Engineer: The target is an acetyltransferase (GNAT) family protein from Aquabacterium: MHPNATSEPSAMLYTTYQKIHTLTVEEVHRMHALFEAHYACSPLATFLDDLGRKEGAFVVRHKKTHQIVGFSTLGVYKFQLGGKTVKGLFSGDTIIERAHWGSRSLQTAFAWKLFLEALKSPFSRQYWLLISKGYKTYLLLARNFPEFHPQRGVPQPELESLVIDYCEALFPGKLNRQTMVLEFGEDANRLKADVAVITDEMRARDADIRFFESRNPSWQQGTELPCIARADLAAFSRAIVPFLWKVLKQRVAGKPAAAQVAQPRSA

The starting nanobody, numbered sequentially like the target, is: QVQLQESGGGLVQAGGSLRLSCAASGSSISLFLVGWYRQAPGKQRELVAVIFLDVSSLADSVKGRFTISRDNAKNTVYLQMDSLRPEDTAVYYCNAFDFARGGVEYWGQGTQVTVSS

Here is the predicted structure of the unmutated complex.
């Protein structure tokens, strides 16, 4: 059978953010099964330990069956940069079943969560922190954030310094300072060979994929590229206003409603 | 509770200018998404402008003629309307979203703008 039917677009999926303690045993086992489909050497005990240290998870479900088809996790941390406390939002691996690759539901929920976290600290710097095993999560950062590191052709020494700092805080002893990748050795969650293939056609077509591969050439052996993007309110205002314009314009075109409005629906 | 009060509407000749004000009471709107909508008689309400922090967007039909701005000390958002045309005649409504409280939405009562040829 063909599990990756191309007729399952993001309109058939929804994503919720759930605090870790609200996940049932059944949900956690399903999430682990998804993780094992994408990574070798994924013992349940290690998965549970890592999950327990996070604040929450973005859980992607099918609208009809409510079956979990994907997830990502989020940690919230504070770090020092130049004597100032900055807030880091650390995302874990993004796992989505192959049939639902191309879905934007998780990306939308993640952007909303970053924005809501920025509203909690409106005058502070906030960063999205990401260690990228494969090219897909690097592209999500590189294509949606104007101020990020590593960026092809654009040095960002302040952001690189913060990458070094968060890597030493979260993964002590794992950062190779010469290559700027994280080396986990035998503890690495390696991508299975058929999950995130980079083909010659992809290299020819996409300079950002080539850049990822040049910066993390041993990614198939489990090395991870540490990344960072600025994600505070100042950074979001330039990106979010055009998006909200489109949403509001569509609401008005589809709504006959006058000045009185019910509470907006969440999620 | 936030209350929005529009003012500054009126009758003006084509080519003239008006400044609409949306004054908020009850709490600060400095972190809200604030917008202006307009509705002409017999037409659908349309989005004219939005502002969040210091970033704004305007409808194509008013770009270059209208400017949206804010004064957080006065808890007020403004719509400066220059080079007014008869097709700008409408009731103008202020709208605000409080995303920190789950996206609660507030509307003003509206102010009439009439542009005579």
């Amino acid at each position: 059978m063909h599990p990756n039917a191309t007729s399952e677009p993001s309109a058939m999926l929804y994503t919720t953010y759930q605090k870790i303690h609200t996940l049932t045993v059944e949900e956690v086992h399903r999430m682990h099964a998804l993780f094992e489909a994408h990574y070798a050497c994924s013992p349940l005990a290690t998965f549970l330990d890592d999950l327990g240290r996070k604040e929450g998870a973005f859980v992607v479900r099918h609208k009809k069956t409510h079956q979990i088809v994907g997830f990502s996790t989020l940690g919230v941390y504070k770090f020092q940069l130049g004597g100032k406390t900055v807030k880091g939002l650390f995302s874990g691996d993004t796992i989505i079943e192959r049939a639902h690759w191309g879905s934007r539901s998780l990306q939308t929920a993640f952007a909303w969560k970053l924005f809501l976290e920025a509203l909690k600290s409106p005058f502070s710097r906030q960063y999205w922190l990401l260690i990228s095993k494969g090219y897909k999560t690097y592209l999500l950062l590189a294509r949606n954030f104007p101020e990020f590191h590593p960026q092809r052709g654009v040095p960002q020494p302040e952001l690189e310094s913060l990458v070094i700092d968060y890597c030493e805080a979260l993964f002590p002893g794992k950062l190779n300072r010469q290559t700027m990748v994280l080396e986990f050795g035998e503890d690495a969650n390696r991508l299975k060979a058929d999950v995130a293939v980079i083909t010659d056609e992809m290299r020819a077509r996409d300079a950002d994929i080539r850049f990822f591969e040049s910066r993390n050439p041993s990614w198939q052996q489990g090395t991870e590229l540490p990344c960072i993007a600025r994600a505070d309110l100042a950074a979001f205002s330039r990106a979010i206003v055009p998006f909200l314009w489109k949403v509001l314009k569509q609401r008005v075109a589809g709504k006959p409603a006058a000045a009185q409005v019910a509470q907006p629906r969440s999620a | 509770q936030v209350q929005l009060q529009e003012s500054g509407g009126g009758l003006v000749q084509a080519g003239g200018s008006l400044r609409l004000s949306c004054a908020a009471s009850g709490s600060s709107i400095s972190l809200f998404l604030v917008g202006w909508y307009r509705q002409a008689p017999g037409k659908q309400r349309e989005l004219v402008a939005v502002i969040f922090l210091d970033v704004s967007s305007l409808a194509d039909s008013v770009k270059g003629r209208f400017t949206i701005s804010r004064d957080n000390a006065k808890n007020t958002v403004y719509l400066q309307m220059d080079s007014l045309r008869p097709e700008d005649t409408a009731v103008y409504y202020c709208n605000a979203f409080d995303f920190a409280r789950g996206g609660v939405e507030y509307w003003g009562q509206g102010t009439q703008v009439t542009v005579s040829s």

Analyst: All structures and outcomes here are computed rather than measured, so real binding may differ.

Engineer: What does L58T/F99L/E105D do in the binder's CDR2 and CDR3?

Analyst: It gives a poorer predicted binder. Originally, binder F99 packs against target W112, F115 and L244, E105 forms a salt bridge with target R251, and L58 grazes target W245. The variant cannot be placed reliably, and no single change can be blamed.

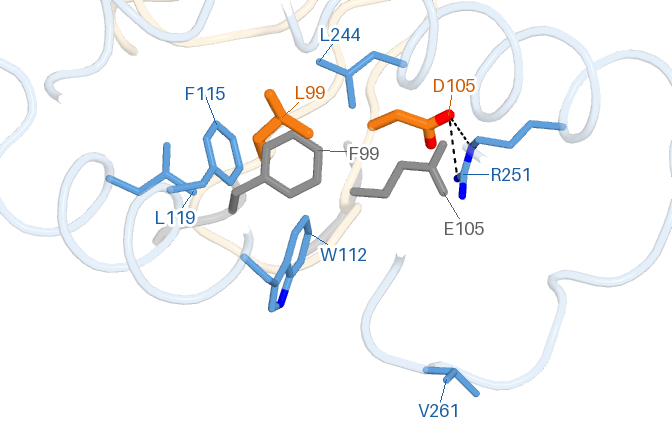
F99L and E105D near target W112, F115, L244 and R251, with old side chains gray, new ones orange and target residues blue. These views use one predicted model apiece and draw its polar contacts as dashes; the text counts only contacts that most of the models share.

Engineer: What about L58I/E105S?

Analyst: That is expected to reduce affinity greatly. Serine cannot keep the salt bridge to target R251, which may matter, but position 58 changes too and no dependable pose emerges.

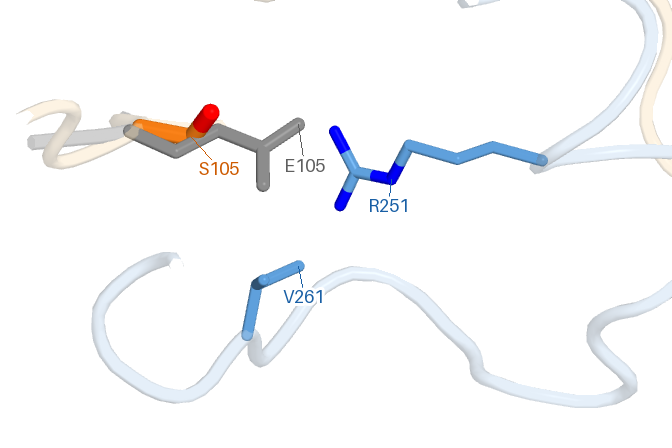
E105S laid onto the reference pose, beside target R251 and V261.

Engineer: And L33K/F52I, in CDR1 and CDR2?

Analyst: The pair is predicted to be very harmful. In the reference, binder L33 meets target L244, while F52 covers target F115, L233 and S237. Adding charge and removing a ring could both suit this mostly greasy surface badly, though the variant's placement is uncertain.

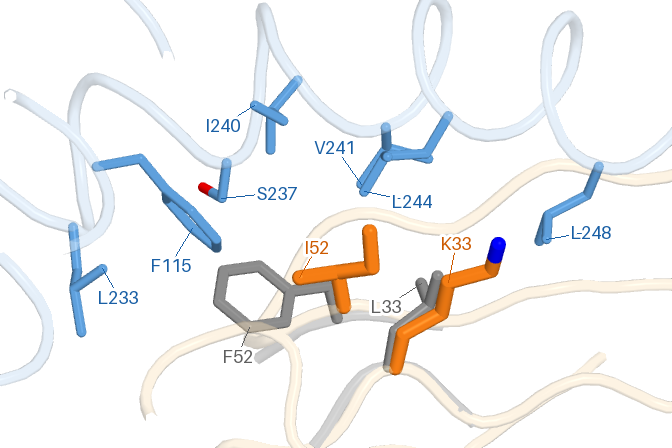
F52I and L33K laid onto the reference pose, near target F115, L233, S237 and L244.

Engineer: How does F99L fare alone?

Analyst: It is a better predicted binder and becomes the reference. Leucine keeps the contact with target F115 but gives up W112 and L244, so the contacts don't explain the gain. The earlier triple's loss therefore seems to involve L58T, E105D or the combination.

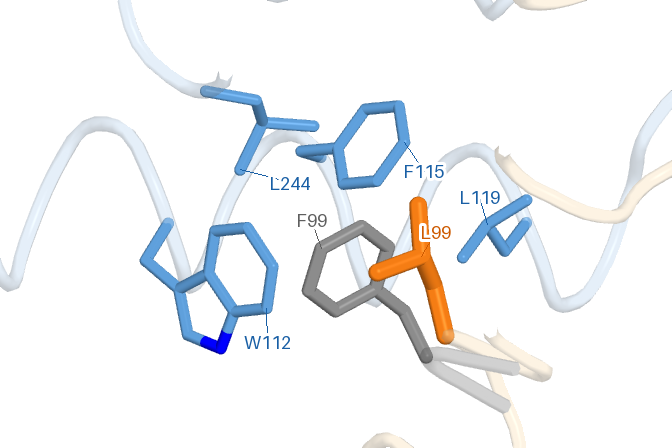
F99L among target W112, F115, L119 and L244.

Engineer: What about the same swap nearby in CDR3, F97L?

Analyst: This variant is a much poorer predicted binder. Binder F97 rests against target L248 and R251, and with leucine there is no trustworthy pose. Leucine may fit this spot poorly.

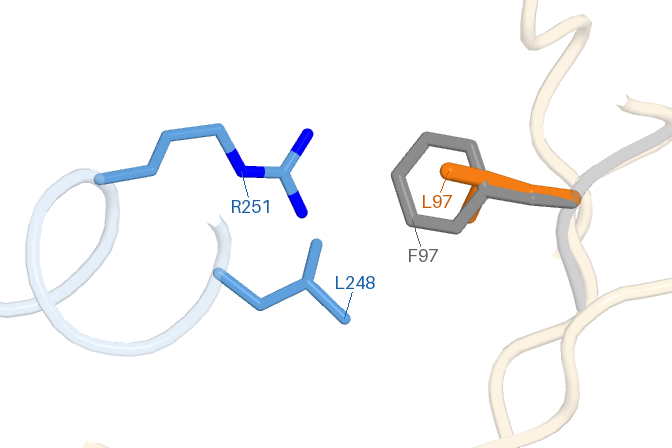
F97L laid onto the reference pose, beside target L248 and R251.

Engineer: What happens with L58Y/A100L/G102R?

Analyst: It is expected to enhance affinity, and all three changes carry forward. In CDR3, A100 only brushes target L119, whereas leucine packs against L119 and K120. Binder Y58 still just grazes target W245, and position 102 has no steady partner before or after. Elsewhere, binder L31 gains target L119, while F52 loses target S237 and F97 loses target L248. The added nonpolar bulk at 100 is a plausible cause, but it isn't isolated.

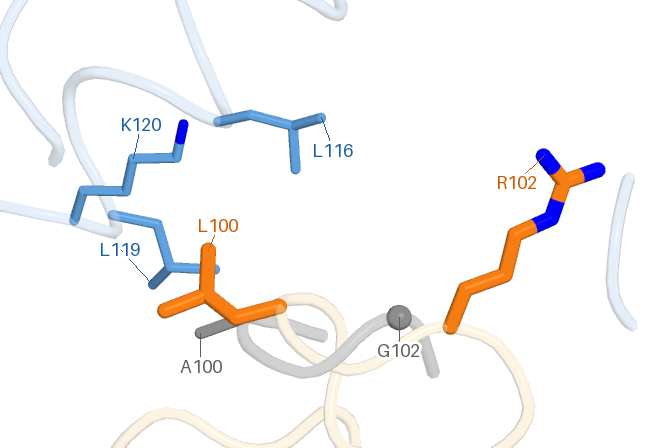
A100L and G102R, with target L116, L119 and K120.

Engineer: How about V55W/Y58V in CDR2?

Analyst: Together they are predicted to be very harmful. Binder V55 sits against target S237, R238 and V241; tryptophan trades R238 for L233 and I240. Position 58 remains marginal. The binder shifts, gaining contacts with target V247 and L248, including a hydrogen bond from its Y37 to the L248 backbone. However, its L31, F52 and L53 lose target L119, F115 and L233, respectively. The bulky ring may push it off that patch.

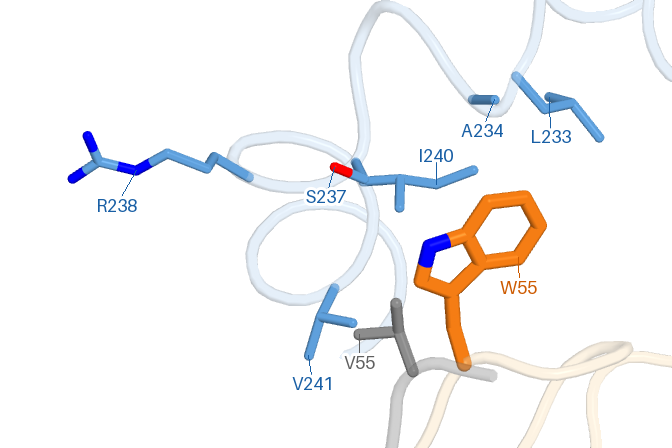
V55W near target L233, S237, R238, I240 and V241.

Engineer: And F52L/Y58E/L100F?

Analyst: That is expected to reduce affinity sharply. Binder F52 spans target F115, L119, L233 and I240, whereas leucine meets S237 and V241 in a shifted pose. Position 100 exchanges target K120 for F115, and E58 hardly reaches target W245. Binder L53 gains target F123, but L31 loses target L119 and L99 loses target F115. Disturbed hydrophobic packing seems likely, with no single culprit established.

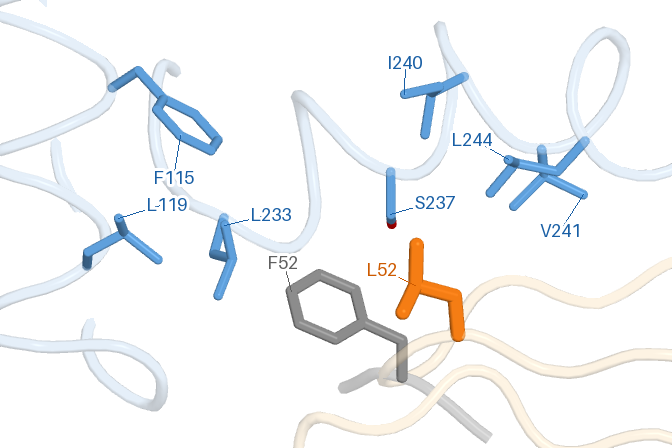
F52L among target F115, L119, L233, S237, I240 and V241.

Engineer: What does F97I/E105F do in CDR3?

Analyst: It yields a better predicted binder, which becomes the reference. The pose moves and both positions let go of target R251, ending the salt bridge. Binder I97 lightly touches target L248, and F105 lies against target Q260 and V261. Neither change is isolated, and the contacts don't explain why this pair helps when F97L hurts.

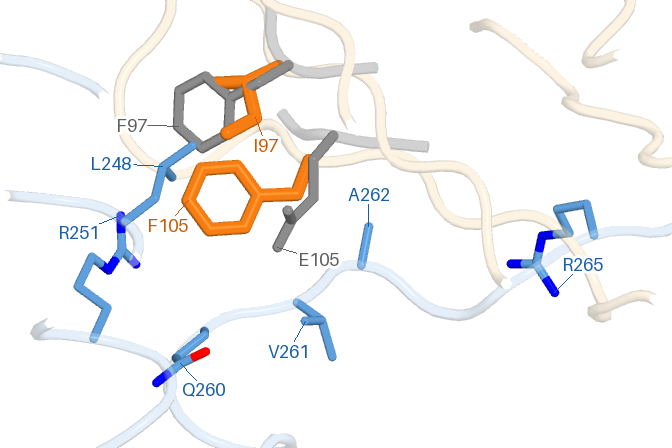
E105F and F97I near target L248, R251, Q260 and V261.

Engineer: What about S57L in CDR2?

Analyst: It is predicted to be very harmful. Serine sits against target W245; leucine also reaches P242, but the binder shifts and its F105 loses target Q260. There may be too little room for the longer side chain.

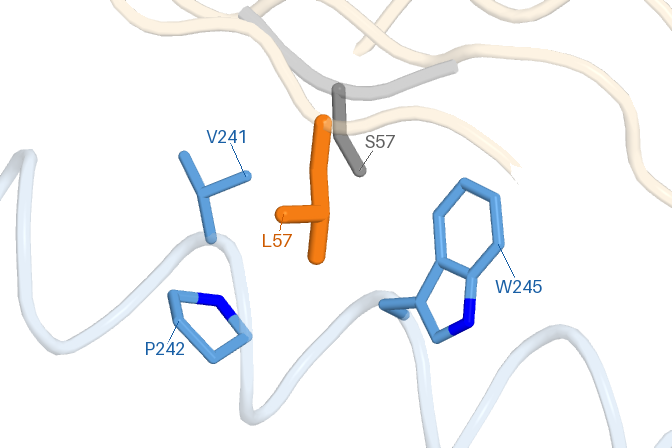
S57L beside target V241, P242 and W245.

Engineer: And L99K?

Analyst: The result is a far poorer predicted binder. In this reference, binder L99 nestles among target F115, L119 and L244. Lysine leaves no reliable pose, probably because burying a charge among those nonpolar side chains is costly.

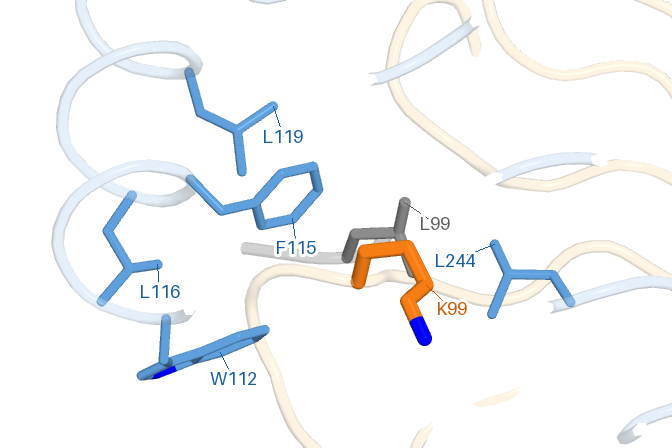
L99K among target W112, F115, L119 and L244.

Engineer: How does V50I in CDR2 compare?

Analyst: It is predicted to be harmless but no better, so the reference keeps valine. Isoleucine retains target W245 and adds V241, suggesting room for an extra methyl group without any reward.

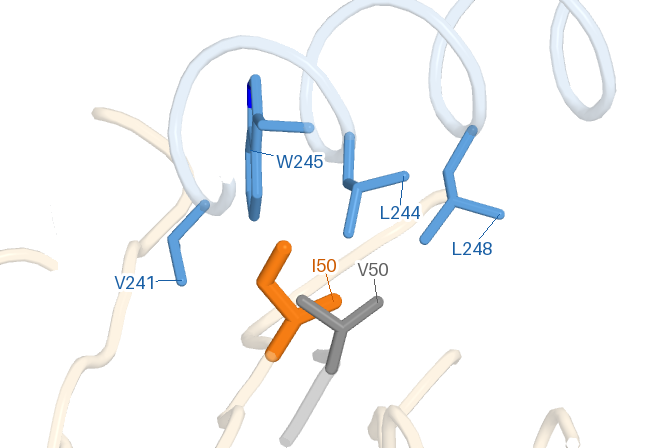
V50I near target V241 and W245.

Engineer: What does F105H do?

Analyst: Predicted affinity is about unchanged, and the reference stands. The pose shifts, and packing against target Q260 and V261 gives way to a faint touch on R251. That packing therefore appears dispensable.

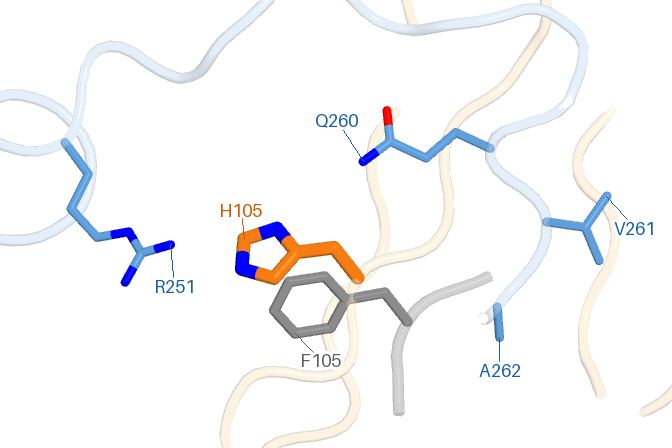
F105H with target R251, Q260 and V261.

Engineer: What about V50I/Y58F/L99R?

Analyst: This is expected to reduce affinity greatly. In the reference, binder V50 packs against target W245 and Y58 skims it; the variant has no credible placement. V50I is harmless alone and Y58F removes only a hydroxyl, so suspicion falls on arginine, which, like lysine, brings charge to target F115, L119 and L244.

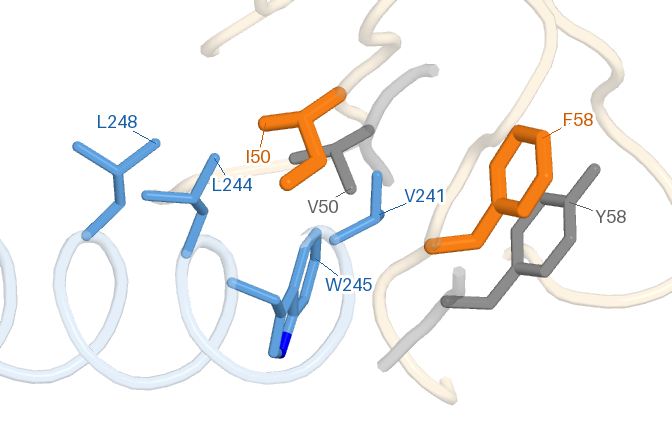
V50I and Y58F near target V241, W245 and L248.

Engineer: And F105Q?

Analyst: It is predicted to be harmless, without displacing the reference. Glutamine leaves target Q260 and V261 for glancing contacts with R251, P264 and R265, while binder F52 gains target V241. Position 105 apparently needs no ring.

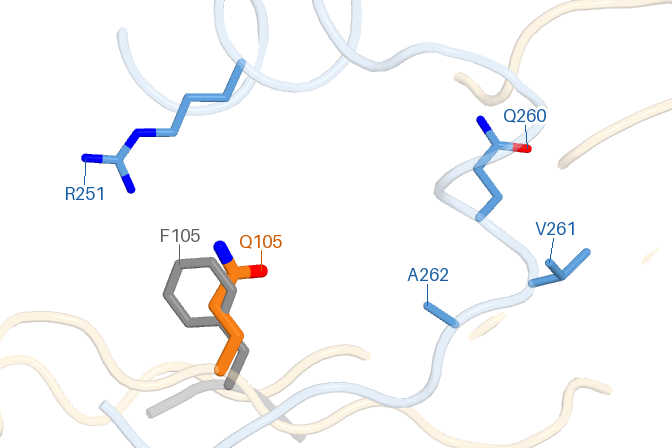
F105Q with target R251, Q260, V261 and A262.

Engineer: How does S57T fare?

Analyst: It is an equally good predicted binder, or close to it, so serine stays. Threonine keeps target W245 and adds V241, while binder F105 loses target Q260. S57L loses that same contact, so its penalty more likely comes from bulk and the shifted pose.

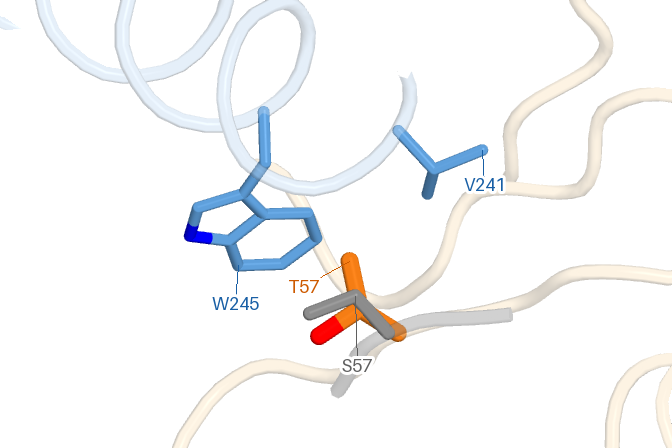
S57T beside target V241 and W245.

Engineer: Which design is best overall?

Analyst: The one carrying L58Y/F97I/F99L/A100L/G102R/E105F is a far better predicted binder than the start, with moderate confidence in its modelled interface: QVQLQESGGGLVQAGGSLRLSCAASGSSISLFLVGWYRQAPGKQRELVAVIFLDVSSYADSVKGRFTISRDNAKNTVYLQMDSLRPEDTAVYYCNAIDLLRRGVFYWGQGTQVTVSS

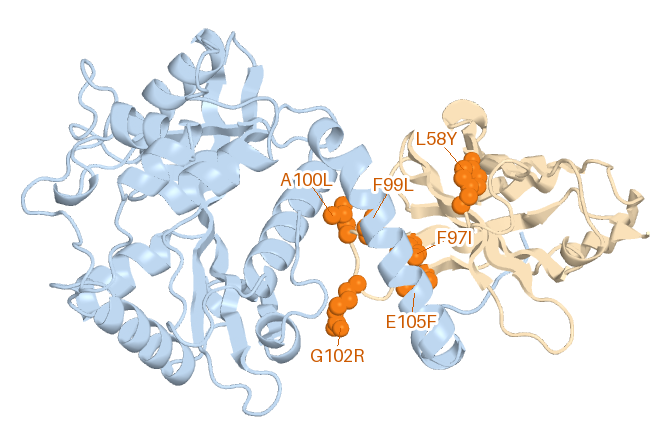
The whole final complex, with the target pale blue, the binder pale orange and side chains that differ from the start as orange spheres.

Engineer: What does this target want from a binder?

Analyst: The predictions favor nonpolar coverage of its helices. Binder F52, L99 and L100 cover the patch formed by target F115, L116, L119, L233, I240 and L244, supported by binder L31, L33 and L53. Leucine is preferred to phenylalanine at 99, while the case for a ring at 52 and leucine at 100 rests on combined changes. Binder L47, V50, S57 and A59 surround target W245, with valine or isoleucine suiting 50, and serine or threonine suiting 57.

Binder position 105 accepts phenylalanine, histidine or glutamine alongside I97, with no salt bridge needed. The predictions argue against positive charge at 99, leucine at 57 and F97L alone, and, less certainly, against tryptophan at 55 and lysine at 33.